# A nanobody interface on a bacterial Knr4/Smi1-like protein

The surface that this nanobody covered on its target, a bacterial Knr4/Smi1-like domain-containing protein, was assembled from loops, short stretches of strand and the faces of several helices. It included a glycine-rich loop, exposed aromatic rings, several acidic side chains and a hydrophobic patch beside an arginine. All structures and effects described here came from a structural model, and although plausible, they have not been checked by experiment.

Target sequence: METITQLLNEIEKSLQQLDHSCLVHLNPGISSQQIQELFEKIPLQPTQDLRALYTWRNGSEDSEGITLGELAFFPGFYLMSLEESIQTYLELRARNGWDKSWFPIFASGGGDFYAMNLTSEGQGQILGFYVFEEEAQVEYWSLKSMLATLKACYEQGIIFRNEQGYLDMDYRKHAEIAHDINPDLKIWLEFLKEI

Starting nanobody sequence: QVQLQESGGGLVEAGGSLRLSCLGSGLDFEYSTIGWFRQAPGKEREFVASIDWNGYRKNYADSVKGRFTISRDNAKNTVYLQMSSLKPEDTAVYYCAGLDDDLEVVWGQGTQVTVSS

Structure prediction before any mutation:
């Protein structure tokens, strides 16, 4: 089975082959000690998958002069730095509709997030939070299965750069792969039925 | 900060159609999820429809499914709400909404839709 780090390295290869700019904007990875110190600021604990992620790279910040499309790690979303994720968690947990166990990892910059549910010991389901939807839905069973889905989509050309240079994808083909790798999730069963 | 301007409201007979427009400015509108909401007199503002940045993910309130269609044209920084088979109970002020950098909802000024019986 592939590790988180192996999956991230394969996605990195795909991003390099697409000549996509997000790689030049990723901060260097940080130590396990730094990860633990940052998590001490909130009442959540990092999983081993999160440690592997931030040891690999410490995300990006949304900053002036760089478009969110240039930062995107996959269509529509960039990998937040751990510092940004912590600050965003503190802001969101104070608001209605955000569960205190949801830790944001990817952001659109427009109020949408992919978050890990840290009540699940060691496996952390990944939820898509879209600001105007009634409920966040589990879209991947784990960070590992999310990255495996993305890796497969990159390798099959399902994720590509559009005419404007932004990452985009064939969403029906993505849903087929997501359903195969993440079985029994309502969102993909319903999506594939409606098409 | 996103700034939103609605247009296209008016008076229409029951069974008729209208298209509302939401023009965005002041930031990366192309990456913003945009929602349409409405508020009838004496009622709370309610969700109508939403669309993500590239139109992949669309959601509708049950009361408008099959009658309303949300779409976007990012080259024009505009999100549309095509309303068909309008009913008197669709009468409301319609607002588009997005989020700013502080994750606060930003509303447009609203456009009145009045459906006569």
């Amino acid at each position: 089975m592939e590790t988180i780090t192996q999956l991230l390295n394969e996605i990195e290869k795909s991003l390099q082959q697409l000549d996509h700019s997000c790689l030049v904007h990723l901060n260097p990875g940080i130590s396990s000690q730094q990860i633990q110190e940052l998590f001490e600021k909130i009442p959540l604990q990092p999983t081993q998958d999160l440690r592997a992620l931030y040891t690999w790279r410490n995300g990006s910040e949304d900053s002036e002069g760089i478009t969110l499309g240039e930062l995107a790690f996959f269509p529509g979303f960039y990998l937040m730095s751990l510092e940004e994720s912590i600050q965003t968690y503190l802001e969101l947990r104070a608001r209605n509709g955000w569960d205190k166990s949801w830790f944001p990892i990817f952001a659109s910059g427009g109020g949408d997030f992919y978050a890990m549910n840290l009540t699940s010991e060691g496996q952390g389901q990944i939820l898509g939070f879209y600001v105007f939807e009634e409920e966040a839905q589990v879209e991947y069973w784990s960070l590992k299965s999310m990255l495996a889905t993305l890796k497969a989509c990159y390798e099959q050309g399902i994720i590509f750069r559009n005419e404007q240079g932004y990452l985009d994808m064939d969403y029906r083909k993505h849903a087929e792969i997501a359903h195969d790798i993440n079985p029994d999730l309502k969102i993909w069963l319903e999506f594939l039925k409606e098409i | 900060q996103v700034q939103l301007q609605e247009s296209g409201g008016g008076l229409v007979e029951a069974g008729g159609s209208l298209r509302l427009s939401c023009l965005g400015s002041g930031l990366d509108f192309e990456y913003s999820t945009i929602g349409w909401f409405r508020q009838a007199p004496g009622k709370e503002r309610e969700f109508v429809a939403s669309i993500d940045w590239n139109g992949y993910r669309k959601n509708y309130a049950d009361s408008v499914k099959g009658r309303f269609t949300i779409s976007r044209d990012n080259a024009k920084n505009t999100v549309y709400l095509q309303m068909s088979s309008l009913k008197p109970e669709d009468t409301a002020v319609y607002y588009c909404a997005g989020l700013d950098d502080d994750l606060e909802v930003v509303w447009g000024q609203g456009t009145q839709v009045t459906v006569s019986s």

The starting binder used all three of its complementarity-determining regions (CDRs). CDR1 lay against target residues L68, D112 and Y166, while CDR2 met the target's Y130, E133, E139 and Y171. CDR3 covered target G110, G111, L92 and R95, and framework side chains gathered around target F132. Residues are numbered sequentially along each chain, without an antibody numbering scheme. Each mutant was made from the best design so far, called the working design, and compared with it.

## Contacts across the three binding loops

The first mutant, T33Q in CDR1, was predicted to bind far more weakly than the starting design. The threonine had formed a hydrogen bond to target D112 and rested against target V131 and F132. With glutamine, the model could not place the binder reliably. A neutral amide on a longer side chain was probably a poor replacement for a hydroxyl held close to the backbone.

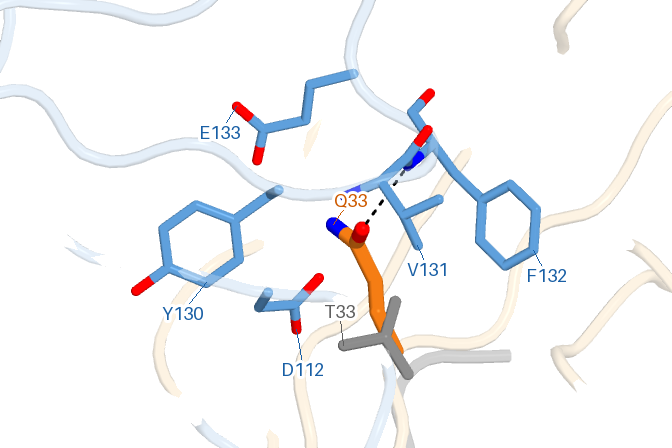
Binder substitution T33Q near target D112, V131 and F132, with the old side chain in gray, the new one in orange and target residues in blue. Only one of the repeated predictions is pictured each time, with dashes for its possible hydrogen bonds; the text follows the consensus of the predictions, so the two can differ.

In CDR2, N54G lowered predicted affinity sharply. The asparagine had made hydrogen bonds to target D168 and Y171 and had also leaned on that tyrosine. No dependable complex emerged for the mutant. Glycine has no side chain to offer these partners and makes a loop more flexible, and either effect could have contributed.

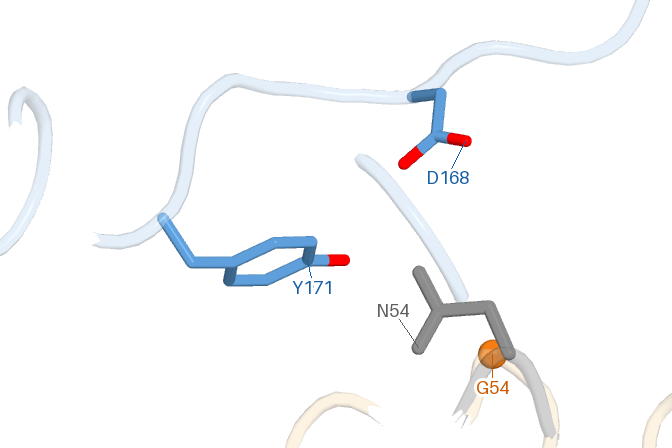
Binder substitution N54G, laid onto the earlier design's pose, with target D168 and Y171.

The CDR3 substitution L103Q was predicted to diminish binding greatly. The leucine side chain had sat against target L92 and F113, while its backbone formed a hydrogen bond to target R95. The mutant's position on the target was uncertain. Glutamine retains the same backbone groups, so the likelier cause was the cost of pressing a polar amide onto a hydrophobic patch.

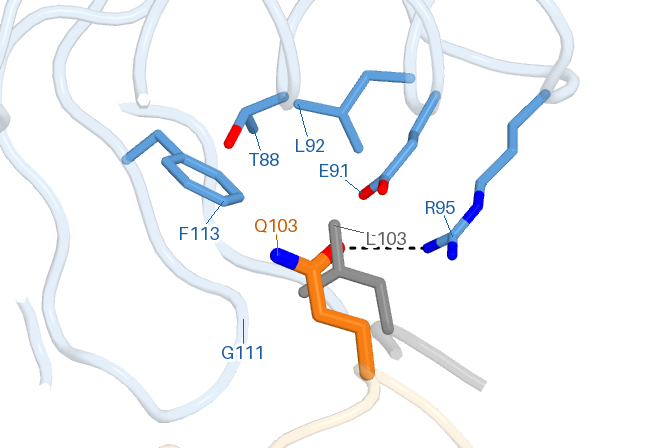
Binder substitution L103Q beside target L92, R95 and F113.

A double mutant in CDR2, S50F with Y56D, had a much lower predicted affinity. Binder S50 had touched target F132, and binder Y56 had lain against target Y171 and F191, but the mutant adopted no well-defined binding mode. Phenylalanine may have crowded the first site, and aspartate may have put an unwelcome charge among the rings of the second. Their effects could not be separated.

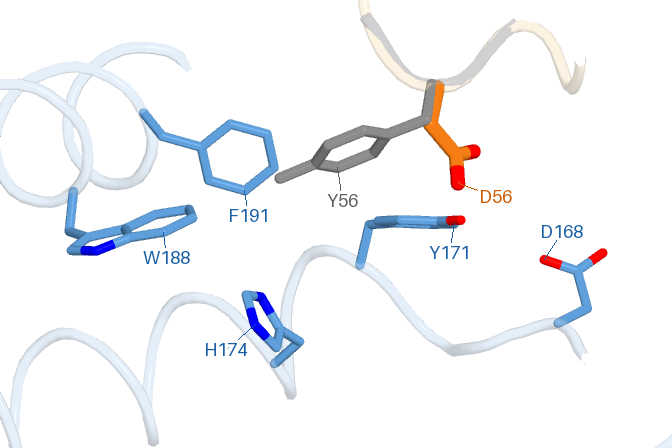
Binder substitution Y56D, laid onto the earlier design's pose, near target D168, Y171 and F191.

With T33E in CDR1, the nanobody was predicted to bind much more weakly. The threonine's hydrogen bond to target D112 and its contacts with target V131 and F132 gave way to an arrangement too uncertain to interpret. Glutamate would have brought a negative charge toward the target's aspartate, plausibly turning an attraction into a repulsion.

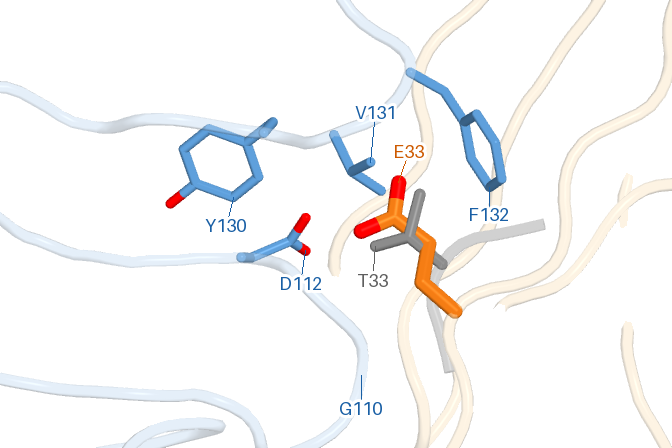
Binder substitution T33E with target D112, Y130, V131 and F132.

Combining E30S and G35F in CDR1 caused a large fall in predicted affinity. Binder E30 had formed a hydrogen bond to target Y166, whereas binder G35 had only grazed target F132. The model found no convincing fit for the mutant. A phenyl ring may have had no room where glycine had been, although the change at position 30 could also have mattered. The starting sequence remained the working design.

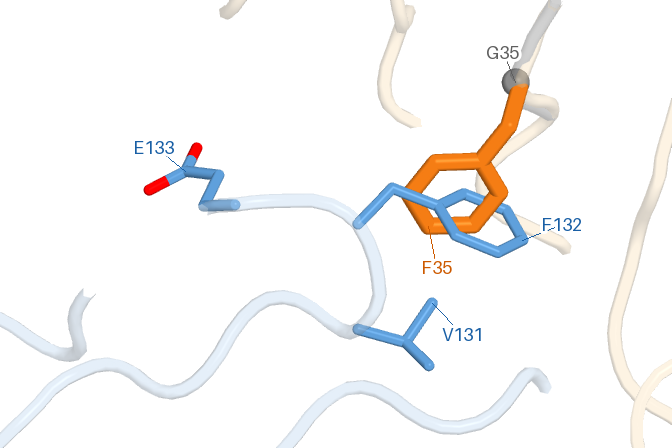
Binder substitution G35F, laid onto the earlier design's pose, beside target V131, F132 and E133.

## CDR3 and the surroundings of the glycine-rich loop

The CDR3 substitution L99V was predicted to boost binding. Leucine had covered target G110, G111 and V131, and valine covered the same residues, so the contacts alone did not explain the gain. Valine is shorter and has fewer conformations to give up on binding, which may have suited the close approach to a glycine-rich loop. This mutant became the working design.

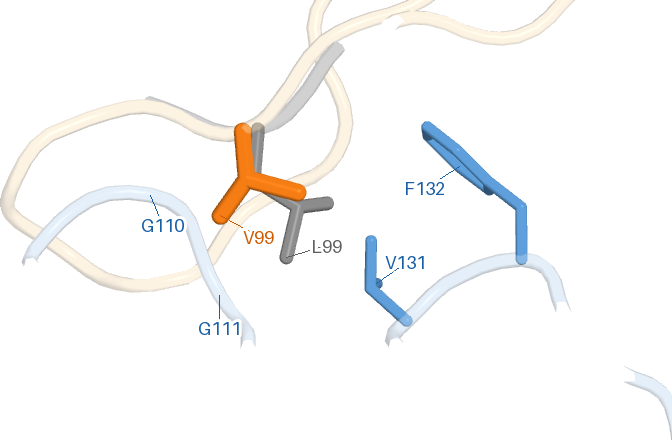
Binder substitution L99V against target G110, G111, V131 and F132.

Further along CDR3, D102S left predicted affinity essentially unchanged. Both aspartate and serine formed a hydrogen bond to target R95 through their own backbone, which suggested that the side chain contributed little. The substitution was not kept.

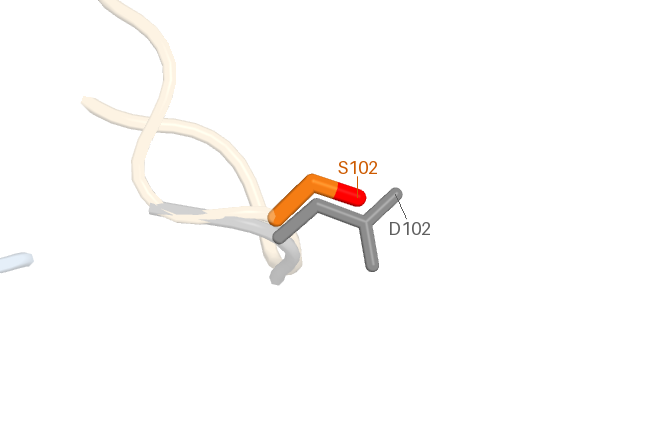
Binder substitution D102S, with no target residue close enough to be drawn.

The T33S mutant, in CDR1, was predicted to bind more tightly than the working design. Serine preserved the hydrogen bond to target D112 and the contact with target F132, but gave up the one with target V131. Elsewhere, binder D52 came to rest against target Y130, and binder V99 reached target F132. Removing threonine's methyl group while keeping its hydroxyl may have allowed the neighboring loops to settle closer. T33S was carried forward with L99V.

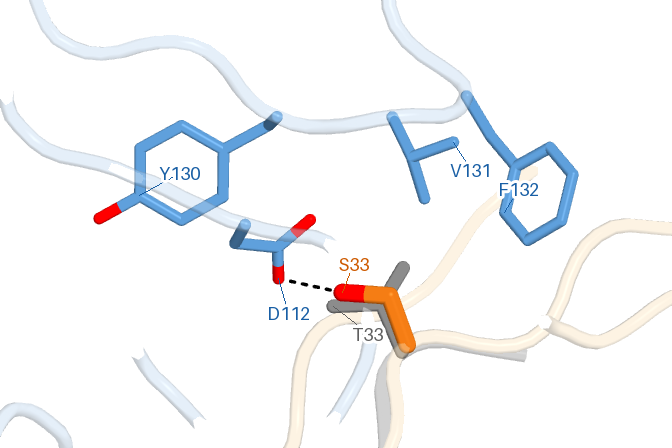
Binder substitution T33S with target D112, Y130, V131 and F132.

When D102S was made in this new background, predicted binding stayed about the same. The backbone hydrogen bond to target R95 was again present with either residue, so the aspartate's charge appeared dispensable in both settings. The working design retained D102.

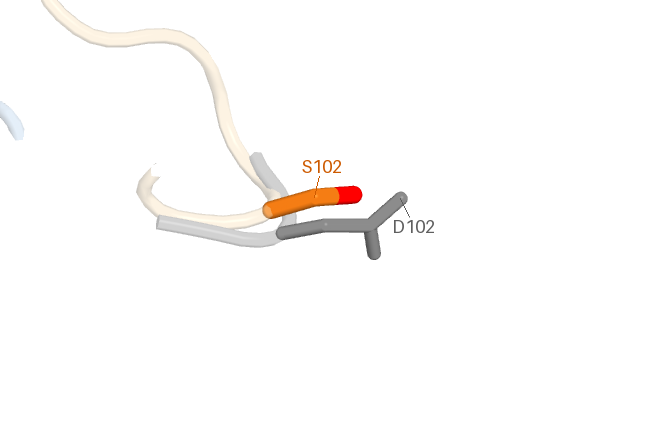
Binder substitution D102S, shown without target residues because none lay near enough.

## CDR2 and the surface around target Y130

Lengthening a CDR2 side chain by the substitution D52E made predicted affinity much lower. Glutamate touched target Y130 just as aspartate had, but two contacts disappeared elsewhere. Binder Y31 lost a hydrogen bond to target Y166, and binder R57 no longer fitted closely against target E133. The extra methylene group may have shifted the binder on the surface, an example of how a conservative substitution can act beyond its own site.

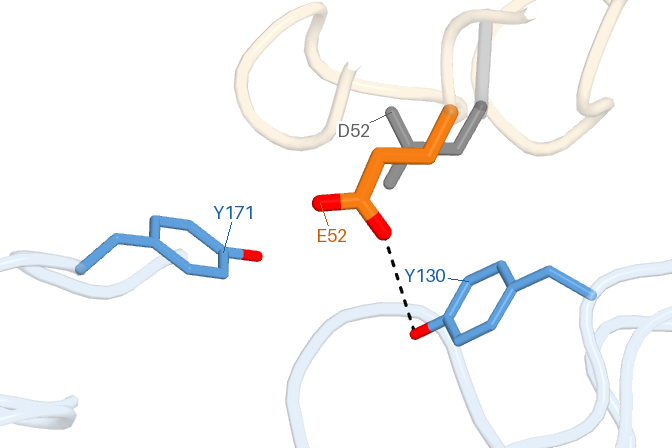
Binder substitution D52E near target Y130 and Y171.

R57Y, in the same loop, was predicted to diminish binding severely. The arginine had formed salt bridges with target E133 and E139 and had lain along target Y130 and E133. Tyrosine made only glancing contact with target Y130, E133 and W188. Binder E30 and Y31 also lost their hydrogen bonds to target Y166, and binder N59 lost its close fit against target E133. A neutral ring apparently could not replace a positive charge facing two carboxylates.

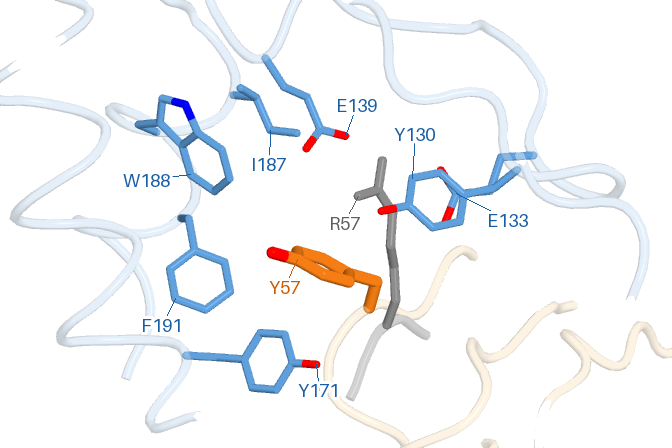
Binder substitution R57Y among target Y130, E133, E139 and W188.

The charge-reversed mutant R57D was predicted to bind far more weakly. In place of the arginine's salt bridges to target E133 and E139, it offered a short acidic side chain, and no trustworthy complex was obtained. Repulsion was a likely cause. Together, the two mutants at this position pointed to a need for positive charge, and R57 stayed in the working design.

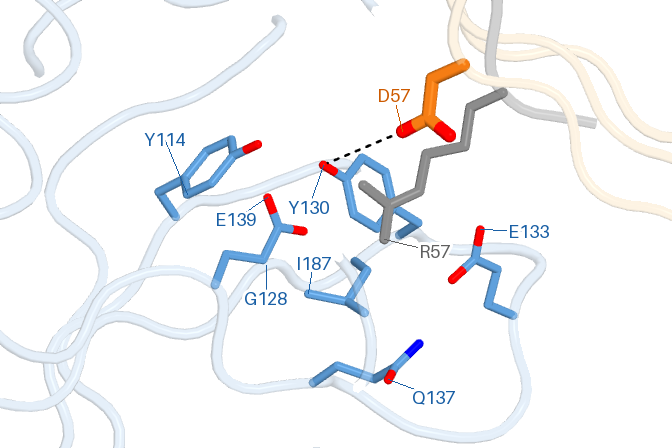
Binder substitution R57D near target Y130, E133 and E139.

## CDR1 against target L68, Y166 and D112

Predicted affinity was higher for the CDR1 double mutant carrying E30I and Y31F. Binder E30 had formed a hydrogen bond to target Y166, and isoleucine instead made nonpolar contact with that residue. Binder Y31 had touched target L68 and Y166 while forming hydrogen bonds to Y166 and the backbone of target G69. Phenylalanine lay against all three without those bonds. Binder D28 also gained close contact with target L68, although binder R57 fitted less closely against target E133, and binder V99 and V105 drew away from target F132.

Hydrogen bonds near a protein surface compete with water, so exchanging them for nonpolar contact may have given a net benefit. Neither substitution was examined alone, and the gain could be assigned only to the pair. Both entered the working design.

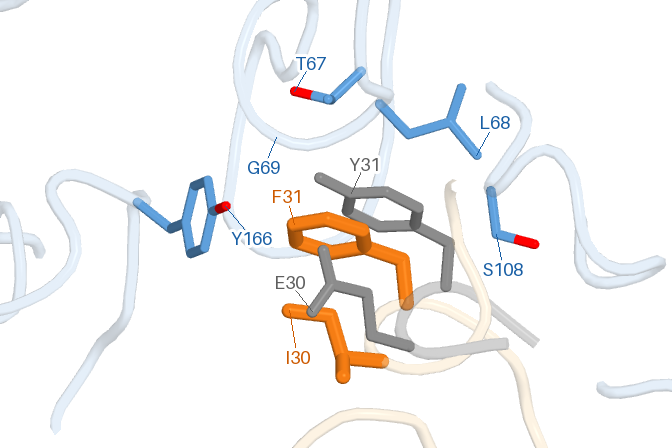
Binder substitutions E30I and Y31F beside target L68, G69 and Y166.

The S33R mutant was predicted to bind about as tightly as the working design. Serine's hydrogen bond to target D112 was replaced by salt bridges to target D112 and E133, and the long side chain ran alongside target Y130, V131 and F132. Binder F47 and V105 gained contact with target F132. In exchange, binder D28, I30 and D52 lost their close fit against target L68, Y166 and Y130, respectively.

These losses, together with the cost of stripping water from a charged group, may have canceled the gains. Serine was retained, but the tolerance of arginine implied that size alone had not been the difficulty with glutamine and glutamate.

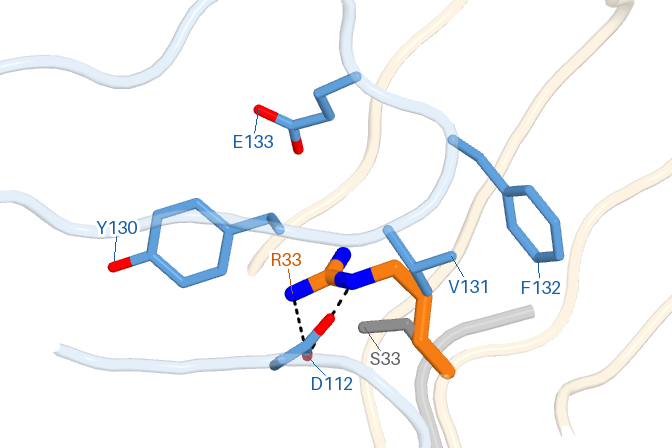
Binder substitution S33R with target D112, Y130, V131, F132 and E133.

Together, D28S and S33G in CDR1 were predicted to diminish binding greatly. Binder D28 had rested on target L68 and formed a hydrogen bond to its backbone, whereas serine made no lasting contact. Glycine at binder position 33 lost the hydrogen bond to target D112 and merely brushed that residue and target F132. Binder I30 also parted from target Y166, although binder V99 regained target F132. Each substitution removed a polar contact, so either or both could have been responsible, and neither was kept.

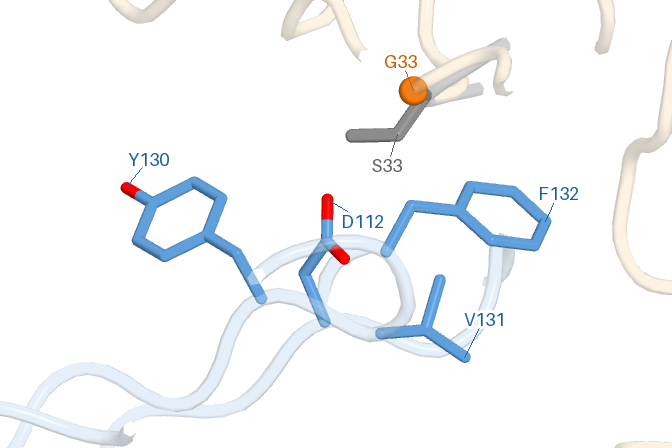
Binder substitution S33G near target D112, Y130, V131 and F132.

## The interface as a whole

The best design carried E30I, Y31F, T33S and L99V. It was predicted to bind far more tightly than the starting nanobody, and its interface was modeled with confidence.

Final nanobody sequence: QVQLQESGGGLVEAGGSLRLSCLGSGLDFIFSSIGWFRQAPGKEREFVASIDWNGYRKNYADSVKGRFTISRDNAKNTVYLQMSSLKPEDTAVYYCAGVDDDLEVVWGQGTQVTVSS

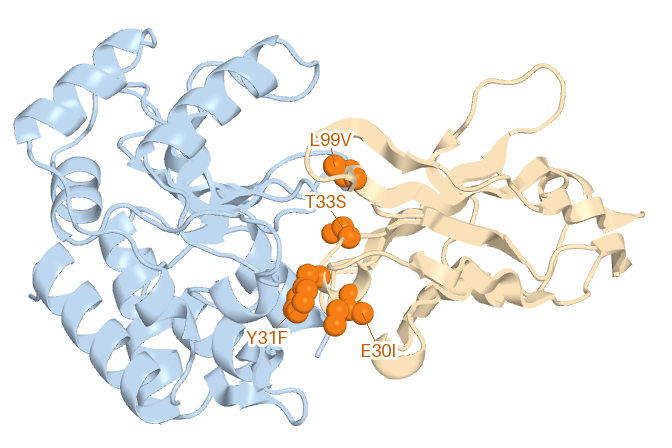
The whole final complex, with the target in pale blue, the binder in pale orange and the side chains that differ from the start as orange spheres.

The predictions favored a binder that met the target's acidic groups with well-placed hydrogen-bond donors or positive charge. This meant arginine at binder position 57 for target E133 and E139, asparagine at 54 for target D168 and Y171, and a side chain at 33 able to engage target D112. Serine was preferred to threonine there, and arginine did about as well as serine.

On the nonpolar patches, the predictions favored leucine at binder position 103 against target L92 and F113, the compact valine at 99 over the glycine-rich loop, and the pair I30 and F31 against target L68 and Y166. The best design also kept an aromatic ring at binder position 56, small residues at 35 and 50 near target F132, and aspartate at 28, although the evidence for these came only from double mutants. Binder position 102 accepted aspartate or serine equally.

The changes to avoid, according to the model, were placing acidic side chains at binder positions 33 or 57, putting glutamine at 33 or 103, removing the charge of R57 or the side chain of N54, and lengthening D52 to glutamate.